# Substitutions in a minibinder against a bacterial HEAT repeat protein

The target is a bacterial HEAT repeat domain-containing protein.

Target sequence: MISKTTLSMISLVGVLKHRDEDARLNAVAGLKNQRKLAMVARHDPSYAVREAAVMHLDNQKVVSYIALNDEDFHVRLAAVNRLTEQSMVAYIAQRDPDYHVRLAAVRRLEDQQVLAEIALYDAEWIVNNEAIARLNDRMALKAIRRKHISMLAHKAATERLRVLDELEDAARLEAQENNE

Starting binder sequence: SRERLEELRREAAEFLREASEKQARWLRARNSPDPDALDRFEDENEEEISRLFDKYIDLYRREIEEAERS

Backbone model:
Amino acid sequence: MISKTTLSMISLVGVLKHRDEDARLNAVAGLKNQRKLAMVARHDPSYAVREAAVMHLDNQKVVSYIALNDEDFHVRLAAVNRLTEQSMVAYIAQRDPDYHVRLAAVRRLEDQQVLAEIALYDAEWIVNNEAIARLNDRMALKAIRRKHISMLAHKAATERLRVLDELEDAARLEAQENNE
Amino acid sequence: SRERLEELRREAAEFLREASEKQARWLRARNSPDPDALDRFEDENEEEISRLFDKYIDLYRREIEEAERS
Repeated sequence: MISKTTLSMISLVGVLKHRDEDARLNAVAGLKNQRKLAMVARHDPSYAVREAAVMHLDNQKVVSYIALNDEDFHVRLAAVNRLTEQSMVAYIAQRDPDYHVRLAAVRRLEDQQVLAEIALYDAEWIVNNEAIARLNDRMALKAIRRKHISMLAHKAATERLRVLDELEDAARLEAQENNE
Repeated sequence: SRERLEELRREAAEFLREASEKQARWLRARNSPDPDALDRFEDENEEEISRLFDKYIDLYRREIEEAERS
């Protein structure tokens, strides 16, 4: 059983930590020095402060390290949103243990083959749905309709195919009108 | 807020119950030896499947929004 004195100390430490955290958050908001930002992003004990620092980082080597290694998914998610290399985005989209991070990566992913794999095999319907919505490969969409065990993924692929048909028909009609 | 999160959780639980029942029936129709069974199931349940899909999209968007706020 925790004593009253111990409980009081735990509560006070929490309050002081929050006060210091707010000050560090404010300082990070104005911080321009990339080396200092990288130090904060890697090492601050508060995930909120690390996340804030990541939002201002330019160095892709540091951003990639954080995206792969930070223990907190909010920080990894912020890092994914800062990545510029498609190969790293694709790696995270397929491998991060947290579906929020995978979803953020899928939203930025350009590789149609990787999107098709995620659409078929990700454990989370939310991630499957986003990947399906970004597919333009009709054969991949037909395979999802045929293979995926989820009723909702089957419907999402059906709707995406309909959208693609509508876009193709609209383009054809516009071309006819311009030629006439 | 705590109120929005509690409502979201309640709606998600109801959705899971309804979706699980339809998912099971959908899968049985898909695996049926009758080649028309899935089409017939989807035709007979078109409005409900569409409602479930729309509800799922709504719930996941709200879940993402709450995660981004926290």

All structures and binding effects described here are computational predictions, not experimental measurements.

## 1. E68V

E68V, in the binder's C-terminal loop, ranks far better than the starting design. The start cannot be placed reliably on the target, whereas this candidate docks with V68 grazing target H74. So light a contact hardly explains the gain, although removing a charge near target F73 and L77 may contribute. The candidate becomes the parent, the running best on which further substitutions are made.

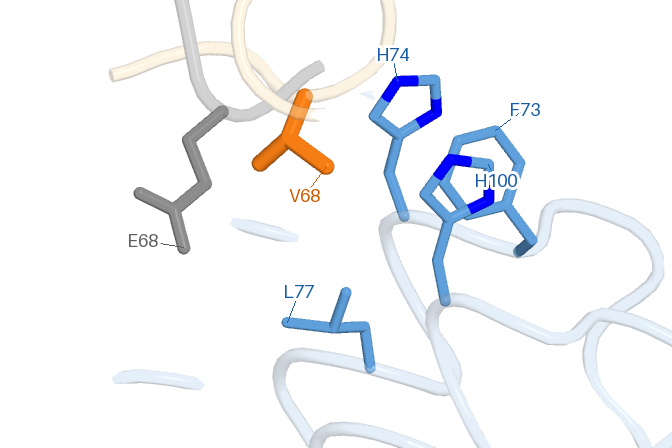
E68V beside target F73, H74, L77 and H100, with the old side chain gray, the new one orange and target residues blue. Throughout, dashed lines are the polar contacts of just the one model drawn; the text follows the consensus of the predictions, so the two can differ.

## 2. L27I

L27I, in helix 1, is strongly disfavored by the calculation. Leucine only brushes target I149, while isoleucine rests against it more fully, so the contacts do not account for the loss. The parent is retained.

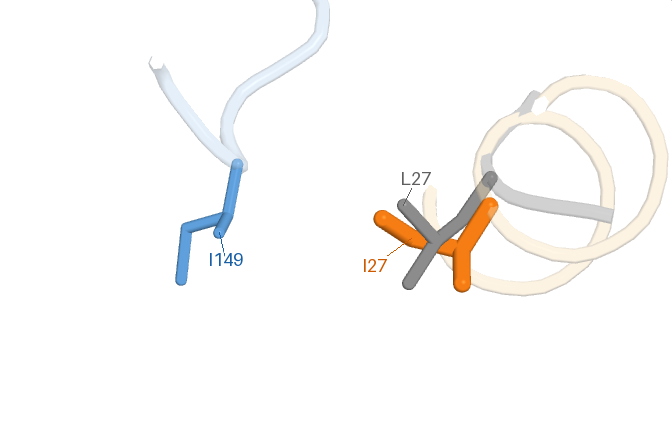
L27I next to target I149.

## 3. S50Y and R69M

The candidate combining S50Y in helix 2 with R69M in the terminal loop ranks far worse and is discarded. In the parent, S50 hydrogen-bonds to target K155 and R69 has no persistent partner; the candidate has no dependable binding mode. A bulky tyrosine may not fit where serine does, but the two effects cannot be separated.

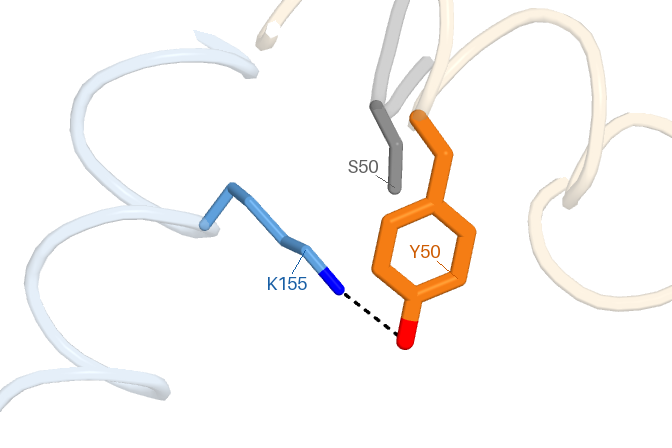
S50Y next to target K155.

## 4. R30N and Y56D

Together, R30N in helix 1 and Y56D in helix 2 underperform severely in silico, leaving the binder's placement uncertain. The parent's R30 hydrogen-bonds to the backbone of target R146 and H148, and its Y56 lies against target W125 and L152. Asparagine probably lacks arginine's reach, and aspartate puts a charge where an aromatic ring meets nonpolar surface. Either could be responsible, and neither is kept.

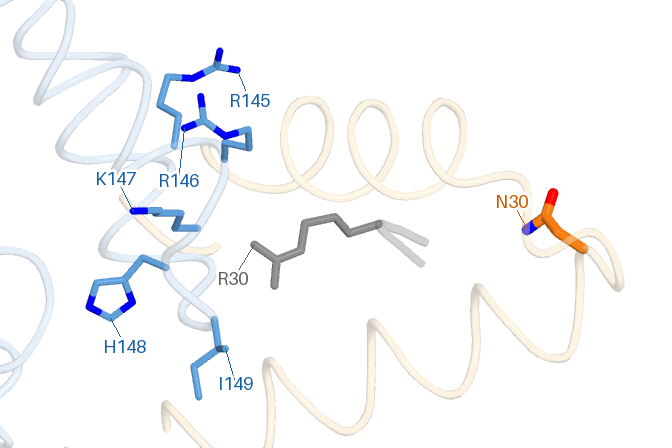
R30N near target R145 through I149, with the variant laid onto the parent's pose.

## 5. I64L

I64L, in helix 2, ranks far below the parent, which stays in place. I64 sits against target Y99 and H100, but with leucine no reliable complex is predicted. The two side chains have the same size and similar hydrophobicity, suggesting that shape matters here.

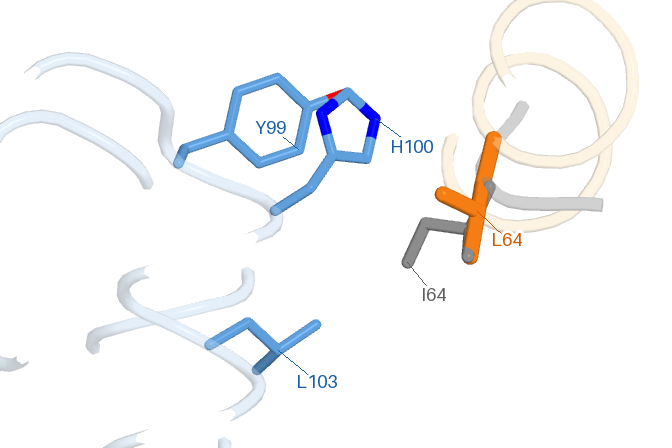
I64L beside target Y99, H100 and L103.

## 6. V68N

The calculation strongly disfavors V68N. Valine's light contact with target H74 gives way to a loop, and a binder, with no well-defined position on the target. Both glutamate and asparagine give this result, which suggests that the site prefers a nonpolar side chain and that removing the charge is not enough. V68 stays.

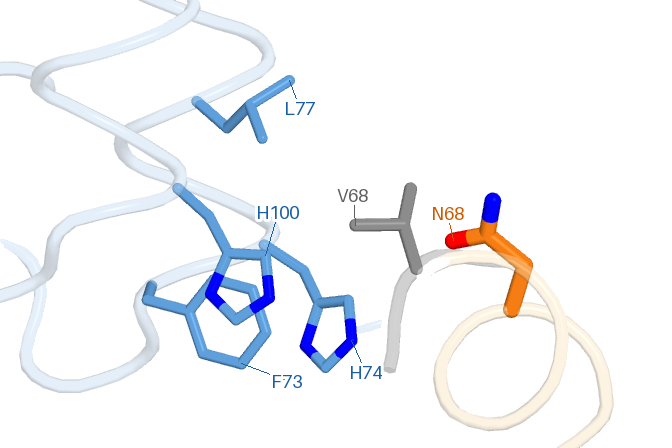
V68N beside target F73, H74, L77 and H100.

## 7. R30Q and I64E

Pairing R30Q with I64E is expected to hurt binding greatly, and the candidate is dropped. It does not dock convincingly. Glutamine is shorter than arginine and may miss the backbone of target R146 and H148, while glutamate brings charge to a nonpolar contact with target Y99 and H100. Since a change at binder position 64 can be enough to lose the pose, this says little about R30 alone.

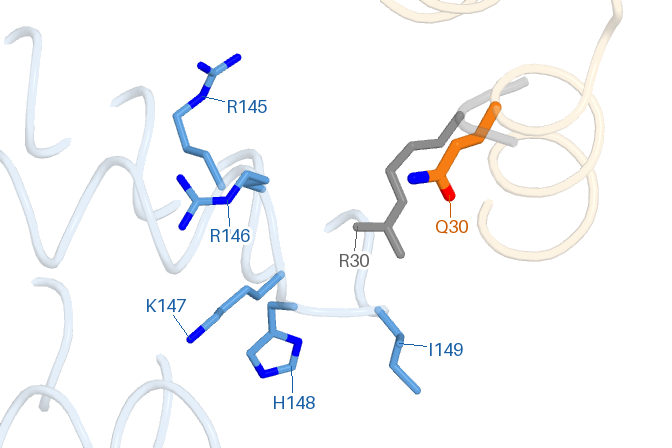
R30Q near target R145 through I149, with the variant laid onto the parent's pose.

## 8. Q23E

Q23E, in helix 1, ranks far worse, with no trustworthy pose, so the parent stands. Q23 hydrogen-bonds to the backbone of target I149 and M151 and nestles against target S150 and M151. Glutamate has nearly the same shape but cannot donate a side-chain hydrogen bond. The likely cost is a lost donor together with a charge close to backbone carbonyls.

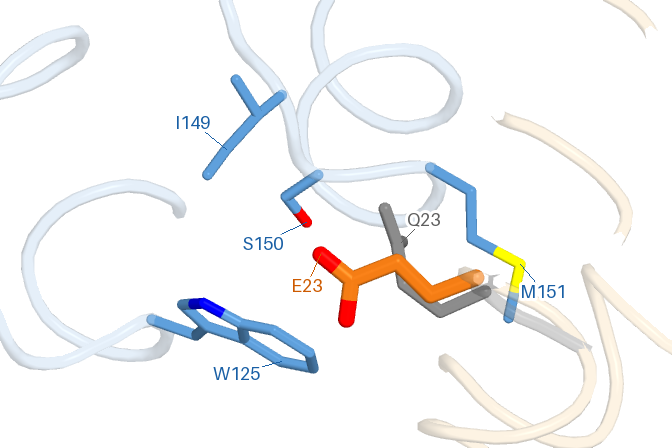
Q23E near target W125, I149, S150 and M151, with the variant laid onto the parent's pose.

## 9. F15M and Y56E

With F15M in helix 1 and Y56E in helix 2, the candidate underperforms by a wide margin and is set aside. The parent's F15 just reaches target L152, while Y56 covers target W125 and L152; after the change, the docking is unresolved. Both candidates with an acid at position 56 fare badly, consistent with a need for nonpolar surface, though each carries a second substitution.

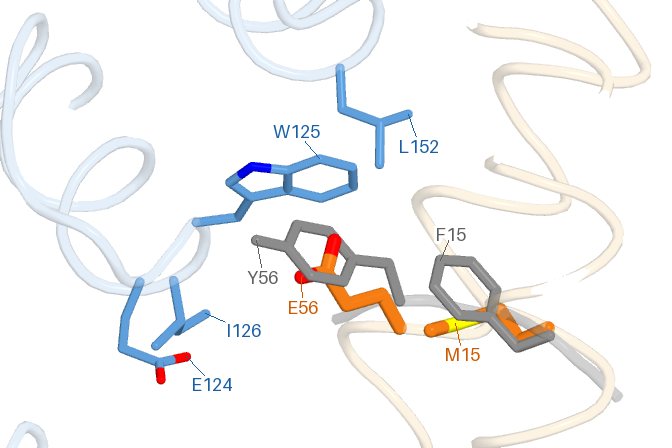
Y56E and F15M near target E124, W125, I126 and L152, with the variant laid onto the parent's pose.

## 10. A67V

A67V, at the end of helix 2, outperforms the parent in silico. Alanine contacts target H100 and makes a backbone hydrogen bond to target H74. Valine keeps both and also reaches target F73, while binder V68 now settles against target H100. The added methyl groups plausibly fill space beside these rings. This candidate becomes the parent.

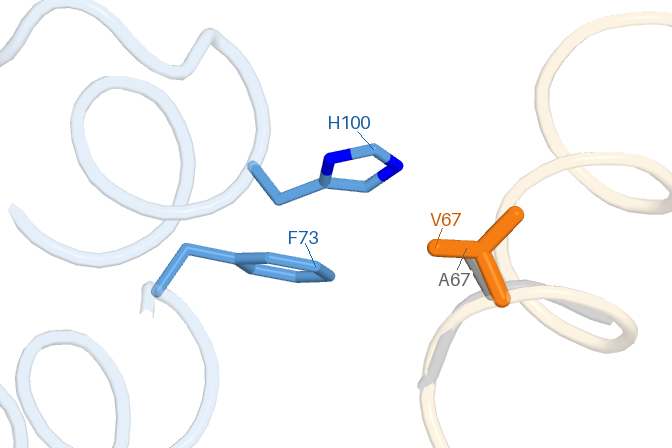
A67V beside target F73 and H100.

## 11. Y60K

Y60K, in helix 2, ranks worse and is not adopted. Tyrosine spans target Y99, W125 and I126 and hydrogen-bonds to target E124. Lysine forms a salt bridge with E124 and still meets I126, but leaves both aromatic partners. Binder Y56 gains contact with target I126, and binder E63 loses its hydrogen bond to target H100. The charge pair apparently cannot make up for the ring's broad packing.

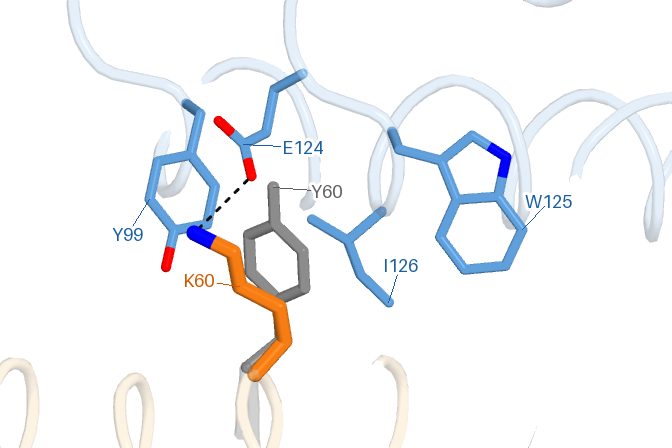
Y60K among target Y99, E124, W125 and I126.

## 12. E42M and I49L

E42M and I49L, both in helix 2, together rank about level with the parent, which is retained. M42 trades a hydrogen bond to target H154 for packing against it. I49 skims target M151, L152 and K155, whereas L49 engages M151 more closely. Binder Q23 and Y60 also gain packing with target M151 and E124, respectively. The substitutions may each be neutral or may offset one another.

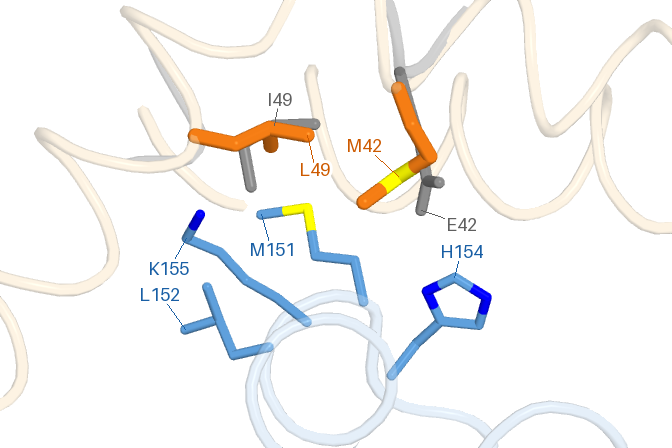
I49L and E42M near target M151, L152, H154 and K155.

## 13. L27I and Y60A

The combination of L27I and Y60A is disfavored by the calculation, and neither is carried forward. I27 again sits closer to target I149 than leucine does. A60 keeps contact with target I126, which binder Y56 now also reaches, but gives up target Y99, W125 and the hydrogen bond to E124. Loss of the ring is a plausible cause, as with Y60K, but L27I was unfavorable alone on an earlier parent.

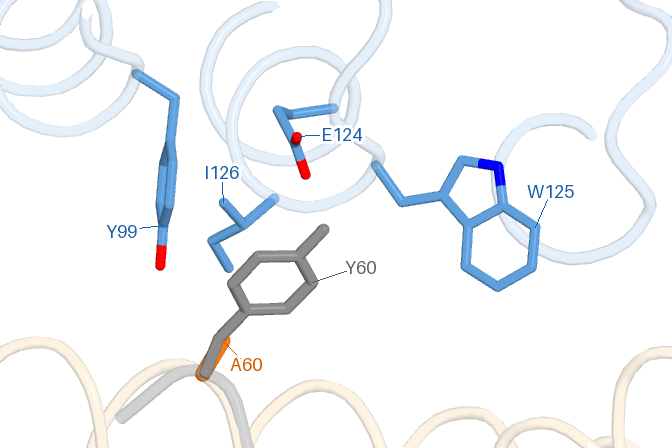
Y60A among target Y99, E124, W125 and I126.

## 14. E63G

E63G, in helix 2, ranks far worse, leaving the parent unchanged. E63 hydrogen-bonds to target Y99 and H100 and leans on Y99; glycine makes no lasting contact. Binder Y60 also loses its hydrogen bond to target E124 and its contact with W125, and binder W26 leaves target I149. Binder I49 and Y56 gain packing with target M151 and I126, respectively. The lost polar anchor and glycine's tendency to loosen helices probably outweigh those gains.

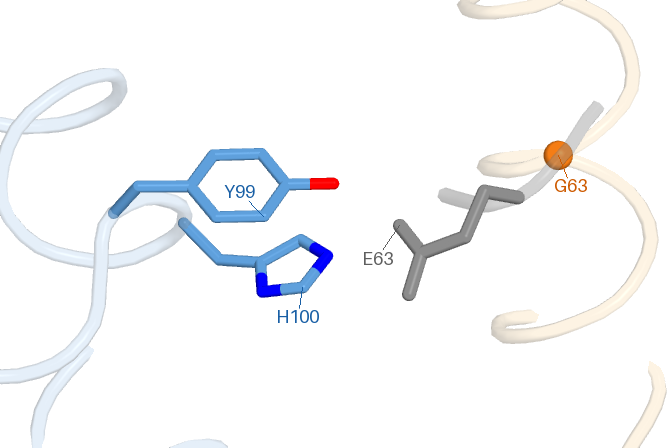
E63G beside target Y99 and H100.

## 15. A19I and I57L

A19I in helix 1 and I57L in helix 2 jointly rank better, and both are kept. Alanine scarcely reaches target M151, while isoleucine fits against target M151 and L152. L57 preserves the contact that I57 makes with target W125. Binder I49 and Y60 gain packing with target M151 and E124, respectively, and binder W26 loses target I149. Better filling of the nonpolar patch by I19 is a reasonable explanation, but neither substitution is tested alone.

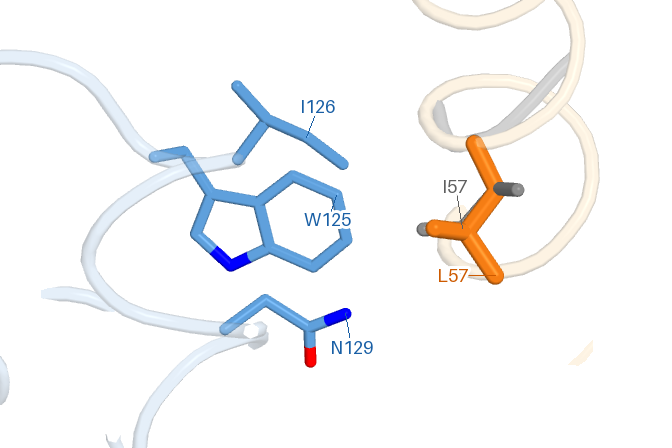
I57L near target W125, I126 and N129.

## The final design and what the target favors

The best design carries A19I, I57L, A67V and E68V. It ranks far better than the start and has a confidently predicted interface.

Final binder sequence: SRERLEELRREAAEFLREISEKQARWLRARNSPDPDALDRFEDENEEEISRLFDKYLDLYRREIEEVVRS

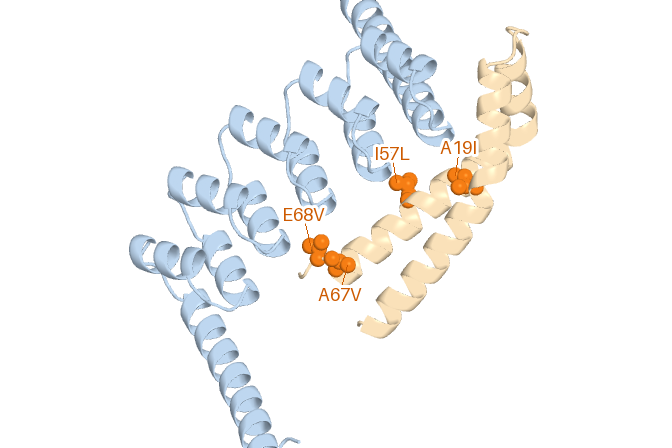
The final complex, with the target pale blue, the binder pale orange and side chains that differ from the start shown as orange spheres.

The predictions favor nonpolar coverage along the interface. Binder I19, W26, I49 and the chain of K22 surround target M151. Binder F53, Y56, L57 and Y60 gather around target W125, with F53 and Y56 also covering target L152 and Y60 linking target Y99 and E124. At the binder's C-terminal end, the calculation prefers isoleucine at 64, against target Y99, and valines at 67 and 68, which between them meet target F73, L77 and H100.

Among polar contacts, the clearest support is for an amide at binder position 23, facing the backbone of target I149 and M151, and a glutamate at 63, bonding to target Y99 and H100. Binder R30, which reaches the backbone of target R146 and H148, and S50, which meets target K155, look worth keeping, although they are only changed in pairs. The hydrogen bond from binder E42 to target H154 appears replaceable.

The predictions disfavor an acid at binder position 23, glutamate or asparagine at 68, glycine at 63, loss of the ring at 60 and, less certainly, acids at 56 and 64. Even exchanging leucine and isoleucine calls for care, since L27I and I64L are each expected to hurt greatly.